Side-chain swaps in an antibody Fv against AlpA

The target was AlpA, a phage transcriptional regulator from Burkholderiaceae.

Target sequence: MANKSTPTEARLVLPQDGVSRFTQIAAFLPFSRETWRKLVRDGKAPQPIRIGDRCTVWKNADIHAWLASPNTYQVN

Starting Fv, heavy (H:) and light (L:) chains, each numbered sequentially: VH: QVQLQQSGTELVMPGASVKMSCKASGYTSKFSSIHWVKQRPGQGLEWIGSIRPGNGKTSHNEKFKGKATLTVDESSSTAYMQLSSLTSEDSAVYFCSRLLVFTGYFEYWGQGTSVTVSS VL: DIVLTQSPAILSVSPGERVSFSCRASQNIENYLHWYQQRTNESPRLIIKYASESVSGIPSRFSGSGSGTDFTLSINSVESEDIADYYCQQGVYYPVTFGGGTKLELK

Folding the sequences together gives this model.
Amino acid sequence: MANKSTPTEARLVLPQDGVSRFTQIAAFLPFSRETWRKLVRDGKAPQPIRIGDRCTVWKNADIHAWLASPNTYQVN
Amino acid sequence: QVQLQQSGTELVMPGASVKMSCKASGYTSKFSSIHWVKQRPGQGLEWIGSIRPGNGKTSHNEKFKGKATLTVDESSSTAYMQLSSLTSEDSAVYFCSRLLVFTGYFEYWGQGTSVTVSS
Amino acid sequence: DIVLTQSPAILSVSPGERVSFSCRASQNIENYLHWYQQRTNESPRLIIKYASESVSGIPSRFSGSGSGTDFTLSINSVESEDIADYYCQQGVYYPVTFGGGTKLELK
């Protein structure tokens, strides 16, 4: 079965709605988790949502807005 | 503004290979990928595959696996596509396009490279 | 693979008329449907993204609607410069696919 390792068709895009974990976002980033954390800390990337102690996600809408202007993005 | 300049017209023999280029100038994002699209005379558009400059990762339409080889030279902002084992079915205009990796639409297009495989 | 079916194959209209282009997807693609214009001997040009979002530099007479599997591109008052082929494209699932196109021509 040529496609059994991917139960859904591989997607080109991050969904426009909902939330994603870093591992889902990382597929589209050319840099490390450490670089992402620095950008978040410095207010140069979207702020996360914490779900309990162990689950950190980002709104997909915020990620899309950031990708449109990554060098000029600022958290308000 | 991004501009994509493609290499010139190719006249080639059946069985040969051709390598064409797509050079980006102006503002470009490292969050982009380069895609290649085939259009035969009087026909629609067919996606060949894509390559990400940062890591060289490729995706291919199954129809073009083994036919098209995608590479990129980041230092010159140039992507390449090599077509192998050419037949008359490969005679077409080949477009490159660059898009942000999360978006899924083709915002910037090159002017196209015409390939004619002589019989 | 996701099949995009465009209809009709040819639209013949007079300047000033309203025209609509249809694109149907073989499975749900949400709003990840994009429209392109291609004039003779030119590269495609993006005119509508995400089914209905406007694109900078595209005249406001172009609009898009739909979601899921049924999508429509509309030109509310056709001008002679709009003579071209129009393609829909989905970019949510590999492989990327295009519709077969609709040719817009003047009567």

All structures and binding outcomes were computed predictions, and none was measured.

(1) L:p.Tyr50Ser, in CDR-L2, was predicted to be neutral for binding. The starting design had no reliable pose, and the small serine made no steady contact with the target. The start remained the incumbent, the best design so far.

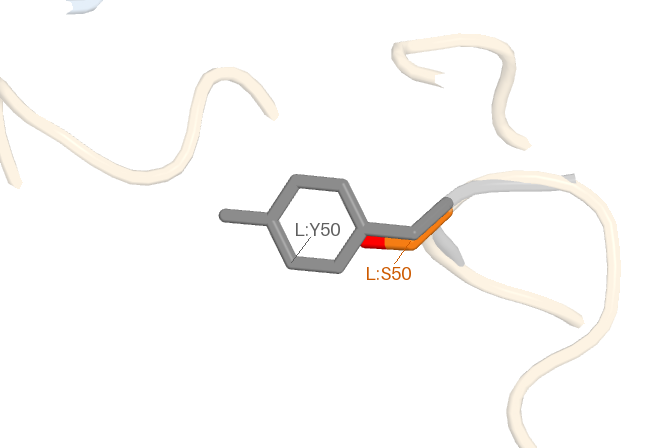
L:p.Tyr50Ser, old binder overlaid on the new pose, with no target residue close enough to draw (throughout: old side chain gray, new orange, target blue). These views use one predicted model apiece and draw its polar contacts as dashes; the description keeps to bonds found in a majority of the models.

(2) For H:p.Phe31Val in CDR-H1 with H:p.Phe102Ile in CDR-H3, computed binding was flat against the incumbent. Two aromatic rings became smaller, branched side chains, but the pose stayed uncertain. Neither swap was kept.

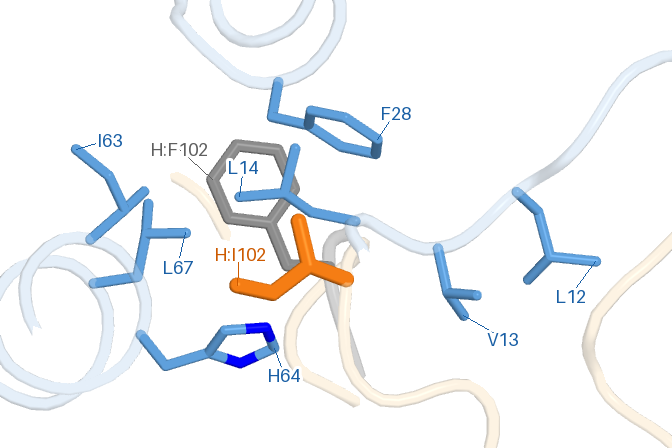
H:p.Phe102Ile with target Leu12, Val13, Leu14, Phe28, Ile63, His64 and Leu67.

(3) The H:p.Lys30Phe mutant's predicted grip was about the same as before. Trading a positive charge for a ring in CDR-H1 did not settle the pose, and H:Lys30 stayed.

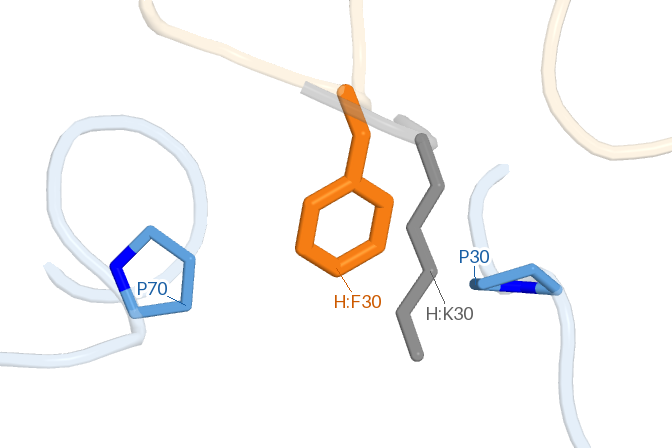
H:p.Lys30Phe with target Pro30 and Pro70.

(4) H:p.Gly104Val in CDR-H3 with L:p.Tyr94Val in CDR-L3 was a predicted loser for binding. One swap restricted a flexible backbone and the other removed a ring. Without a dependable pose, no contact could explain the decline, and both were dropped.

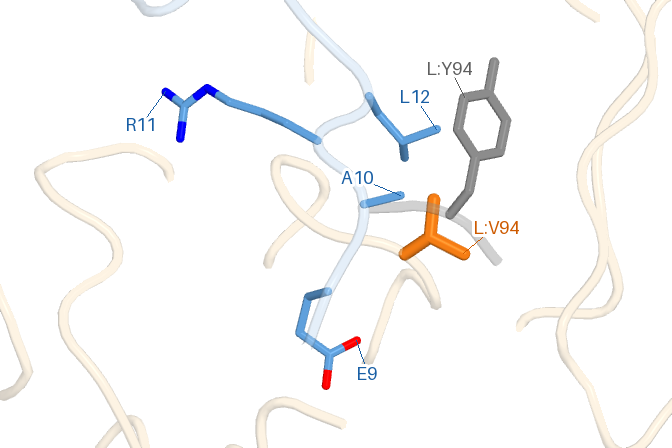
L:p.Tyr94Val with target Glu9, Ala10, Arg11 and Leu12.

(5) For L:p.Tyr50Gln, the computed binding outcome was flat. The polar amide fared much as serine had, the pose remained unresolved, and L:Tyr50 stayed.

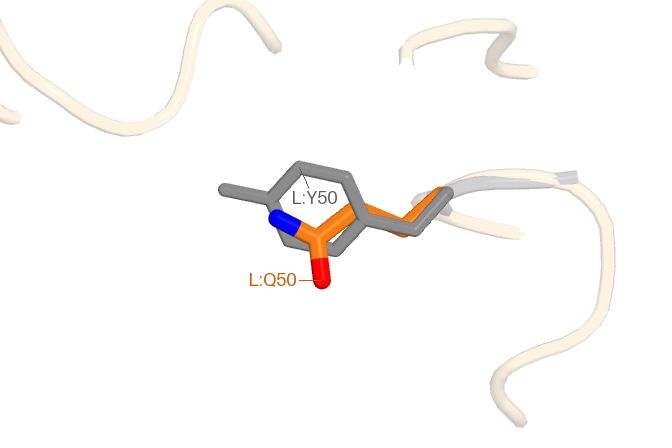
L:p.Tyr50Gln, old binder overlaid on the new pose, with no target residue close enough to draw.

(6) The L:p.Glu30Tyr mutant's modelled grip was looser than before. The swap removed a negative charge from CDR-L1, but neither pose was firm enough to show whether that mattered. It was discarded.

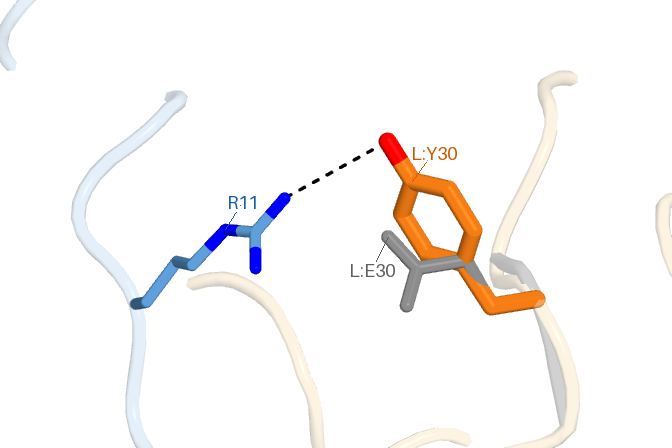
L:p.Glu30Tyr with target Arg11, old binder overlaid on the new pose.

(7) H:p.Ser32Tyr in CDR-H1 with H:p.Gly104Leu in CDR-H3 was a predicted winner for binding, and a defined pose emerged. H:Leu104 packed against Leu12 and Val13, hydrophobic residues in a target loop, while H:Tyr32 made no lasting target contact. Leucine plausibly supplied a nonpolar surface that glycine lacked and reached farther than the valine of mutant 4. Neither swap was tested alone, however, so the credit stayed shared. This mutant became the incumbent.

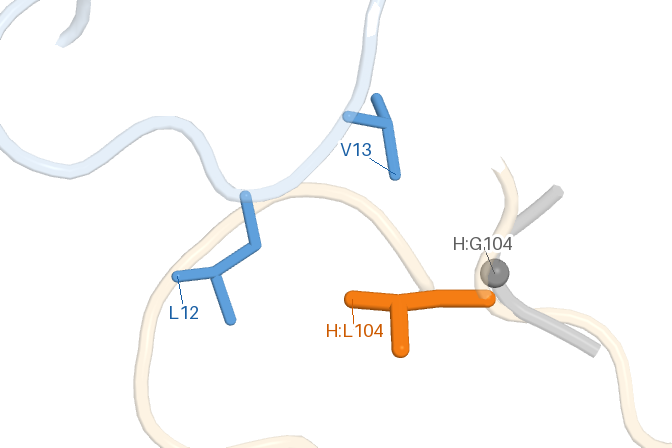
H:p.Gly104Leu with target Leu12 and Val13.

(8) For H:p.Ser29Ile in CDR-H1 with L:p.Tyr50Ser, the computed outcome was negative for binding. H:Ser29 had hydrogen-bonded to target Thr72 and the backbone of target Leu67, whereas isoleucine, lacking a hydroxyl, only grazed target Asn71. L:Tyr50 had packed against target Gln16, a contact serine did not maintain. H:Phe31 also shifted, leaving target Leu29, Thr72 and Val75 for Pro70. The lost hydrogen bonds were a plausible cause, though the serine swap had been neutral only in a design with no settled pose. Both swaps were rejected.

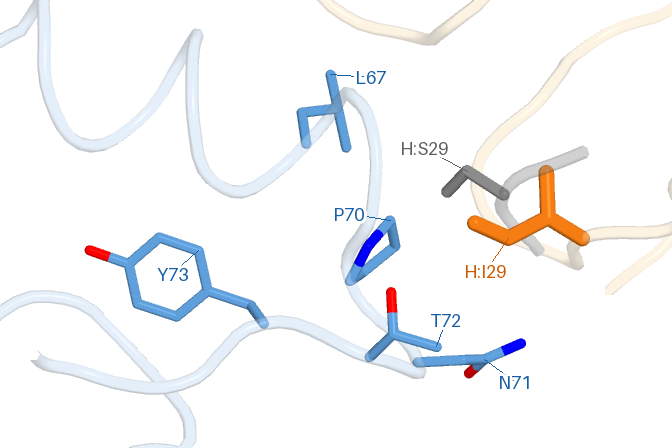
H:p.Ser29Ile with target Leu67, Pro70, Asn71, Thr72 and Tyr73.

(9) The H:p.Phe102Val mutant's predicted grip was tighter than before. Valine preserved the backbone-to-backbone hydrogen bond with target Leu14 and the packing on Leu14, Phe28 and Leu67. It gave up target Ile25, Leu29 and Ile63 and picked up His64. In CDR-H1, H:Ser29 and H:Phe31 lost target Thr72, and H:Phe31 also left Leu29; instead, H:Ser29 packed on target Ala68 and H:Phe31 on Trp66 and Pro70.

The smaller side chain may have let the heavy chain seat better against the target helix bearing His64 and Leu67. Isoleucine had shown no such benefit in mutant 2, but there it came with a second swap and no defined pose. H:Val102 joined the incumbent.

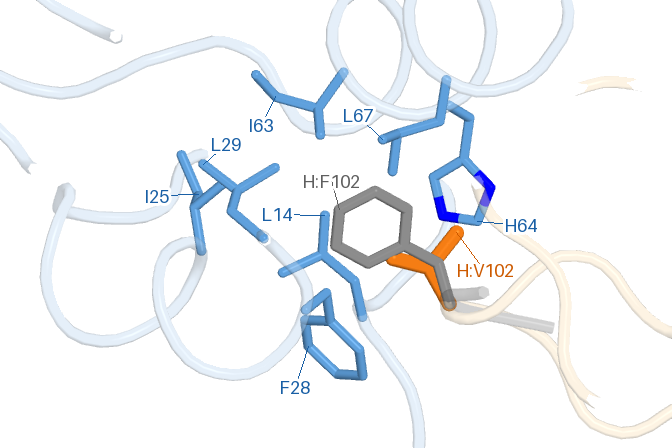
H:p.Phe102Val with target Leu14, Ile25, Phe28, Leu29, Ile63, His64 and Leu67.

(10) H:p.Arg52Met, in CDR-H2, was a predicted loser for binding. Arginine had hydrogen-bonded to the backbone of target Ala27, in a helix. Methionine, long but unable to donate that bond, merely brushed target Ala27 and Phe28. The missing donor probably explained the decline, and H:Arg52 stayed.

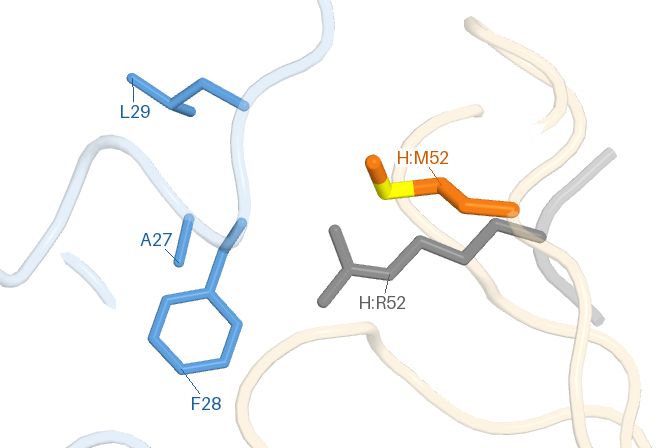
H:p.Arg52Met with target Ala27, Phe28 and Leu29.

(11) For L:p.Tyr50Ile with L:p.Tyr94Glu, the computed outcome was strongly negative for binding. The new side chains still packed on target Gln16 and Leu12, respectively. H:Leu100 even gained packing on target His64, and L:Tyr32 gained packing and a hydrogen bond with target Arg11. The contacts therefore did not explain the drop. A carboxylate against hydrophobic Leu12 may have been costly, but the swaps were not separated, and neither was kept.

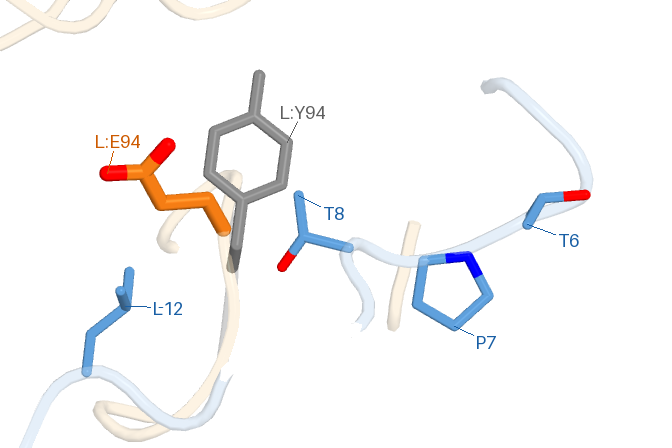
L:p.Tyr94Glu with target Thr6, Pro7, Thr8 and Leu12.

(12) The H:p.Thr103Leu mutant's modelled grip was far looser than before. Both side chains at this CDR-H3 position made only glancing contact with target Val13 and His64, and L:Tyr32 gained a hydrogen bond to target Arg11. These contacts gave no reason for the loss; the larger leucine may have disturbed the loop between H:Val102 and H:Leu104. The incumbent stood.

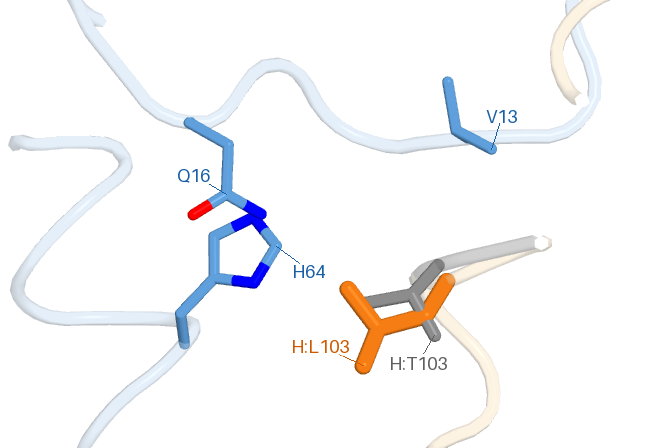
H:p.Thr103Leu with target Val13, Gln16 and His64.

(13) H:p.Gly54Tyr, in CDR-H2, was a predicted winner for binding. Glycine had made no consistent target contact. Tyrosine hydrogen-bonded to the backbone of target Phe28 and packed against Pro30, while H:Thr28 gained a hydrogen bond to the backbone of target Ala68. A ring bearing a hydroxyl apparently suited a spot offering both a proline surface and an accessible backbone. This mutant became the incumbent.

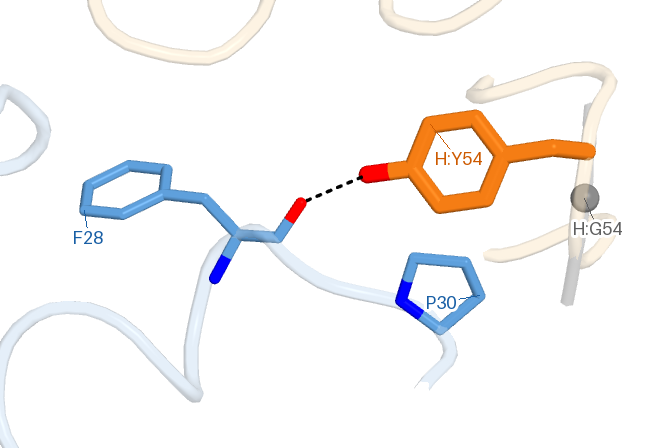
H:p.Gly54Tyr with target Phe28 and Pro30.

(14) For L:p.Tyr32Ser in CDR-L1 with L:p.Tyr93Leu in CDR-L3, the computed outcome was negative for binding. Serine lost the packing of L:Tyr32 on target Val13. L:Tyr93 had lain against target Glu9, Ala10 and Arg11, whereas leucine only skimmed Glu9 and Leu12. The salt bridge from L:Glu30 to target Arg11 and the backbone hydrogen bond from L:Val92 to target Leu12 also disappeared. H:Phe31 lost target Phe31, although H:Val101 gained target Phe28. Removing both rings seemed to unseat the light chain from this target loop, and the swaps were discarded.

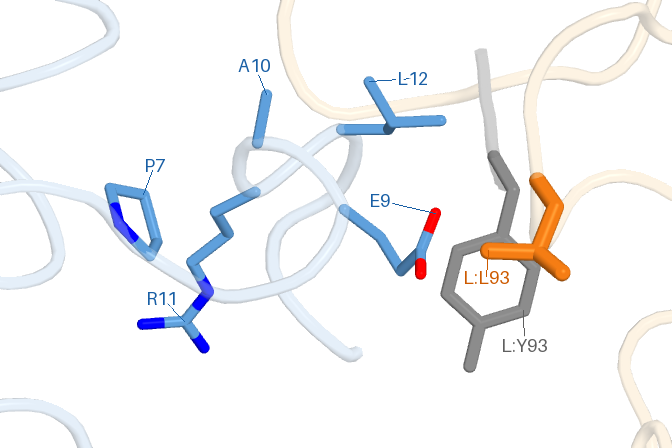
L:p.Tyr93Leu with target Pro7, Glu9, Ala10, Arg11 and Leu12.

(15) The H:p.Arg52Ile mutant's predicted grip was looser than before. The hydrogen bond to the backbone of target Ala27 vanished, and isoleucine found no steady contact in its place. As with methionine, a nonpolar side chain apparently could not replace the donor. H:Arg52 was retained.

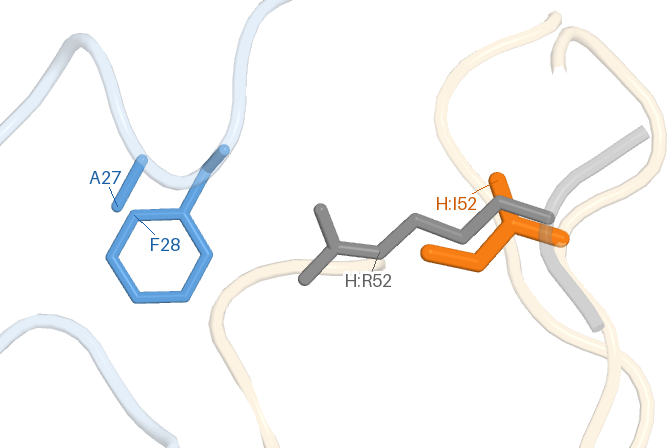
H:p.Arg52Ile with target Ala27 and Phe28.

The best design overall was mutant 13, carrying H:p.Ser32Tyr, H:p.Gly54Tyr, H:p.Phe102Val and H:p.Gly104Leu with an unchanged light chain. It was predicted to bind far better than the start, with moderate confidence in its interface.

Final sequence: VH: QVQLQQSGTELVMPGASVKMSCKASGYTSKFYSIHWVKQRPGQGLEWIGSIRPYNGKTSHNEKFKGKATLTVDESSSTAYMQLSSLTSEDSAVYFCSRLLVVTLYFEYWGQGTSVTVSS VL: DIVLTQSPAILSVSPGERVSFSCRASQNIENYLHWYQQRTNESPRLIIKYASESVSGIPSRFSGSGSGTDFTLSINSVESEDIADYYCQQGVYYPVTFGGGTKLELK

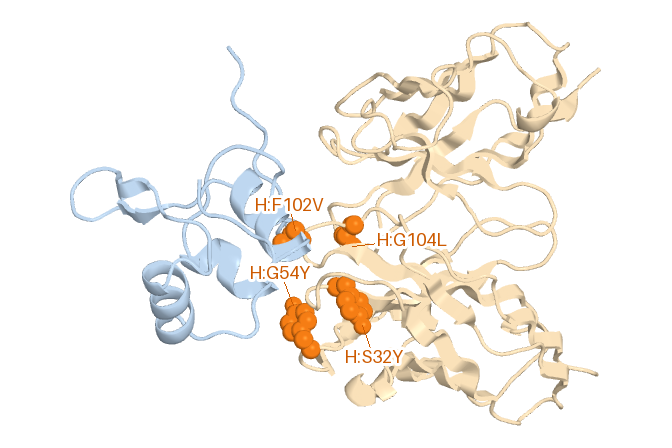
The final complex, target pale blue and binder pale orange, with side chains that differ from the start as orange spheres.

For this target, the predictions favored a hydrophobic CDR-H3 with carefully sized side chains. Compact H:Val102 sat among target Leu14, Phe28, His64 and Leu67 and bonded to the Leu14 backbone. H:Leu104, introduced with H:Tyr32, covered target Leu12 and Val13, while H:Leu100 met Leu67 and Ala68. Around this core, they favored hydrogen-bonding residues facing the target backbone: H:Arg52 at Ala27, H:Tyr54 at Phe28, H:Ser29 at Leu67 and H:Thr28 at Ala68. The rings of H:Phe31 and H:Tyr54 both packed on target Pro30.

Along the target loop from Glu9 to Gln16, the favored design kept L:Tyr32, L:Tyr50, L:Tyr93 and L:Tyr94 for packing, L:Glu30 for the salt bridge to Arg11, L:Val92 for the backbone bond to Leu12, and L:Glu53 for a hydrogen bond to Gln16. The predictions disfavored nonpolar replacements for H:Arg52, leucine in place of H:Thr103 and tyrosine in place of L:Glu30. On evidence from paired swaps only, they also argued against losing the H:Ser29 hydroxyl, stripping the light-chain rings, or placing a negative charge against target Leu12.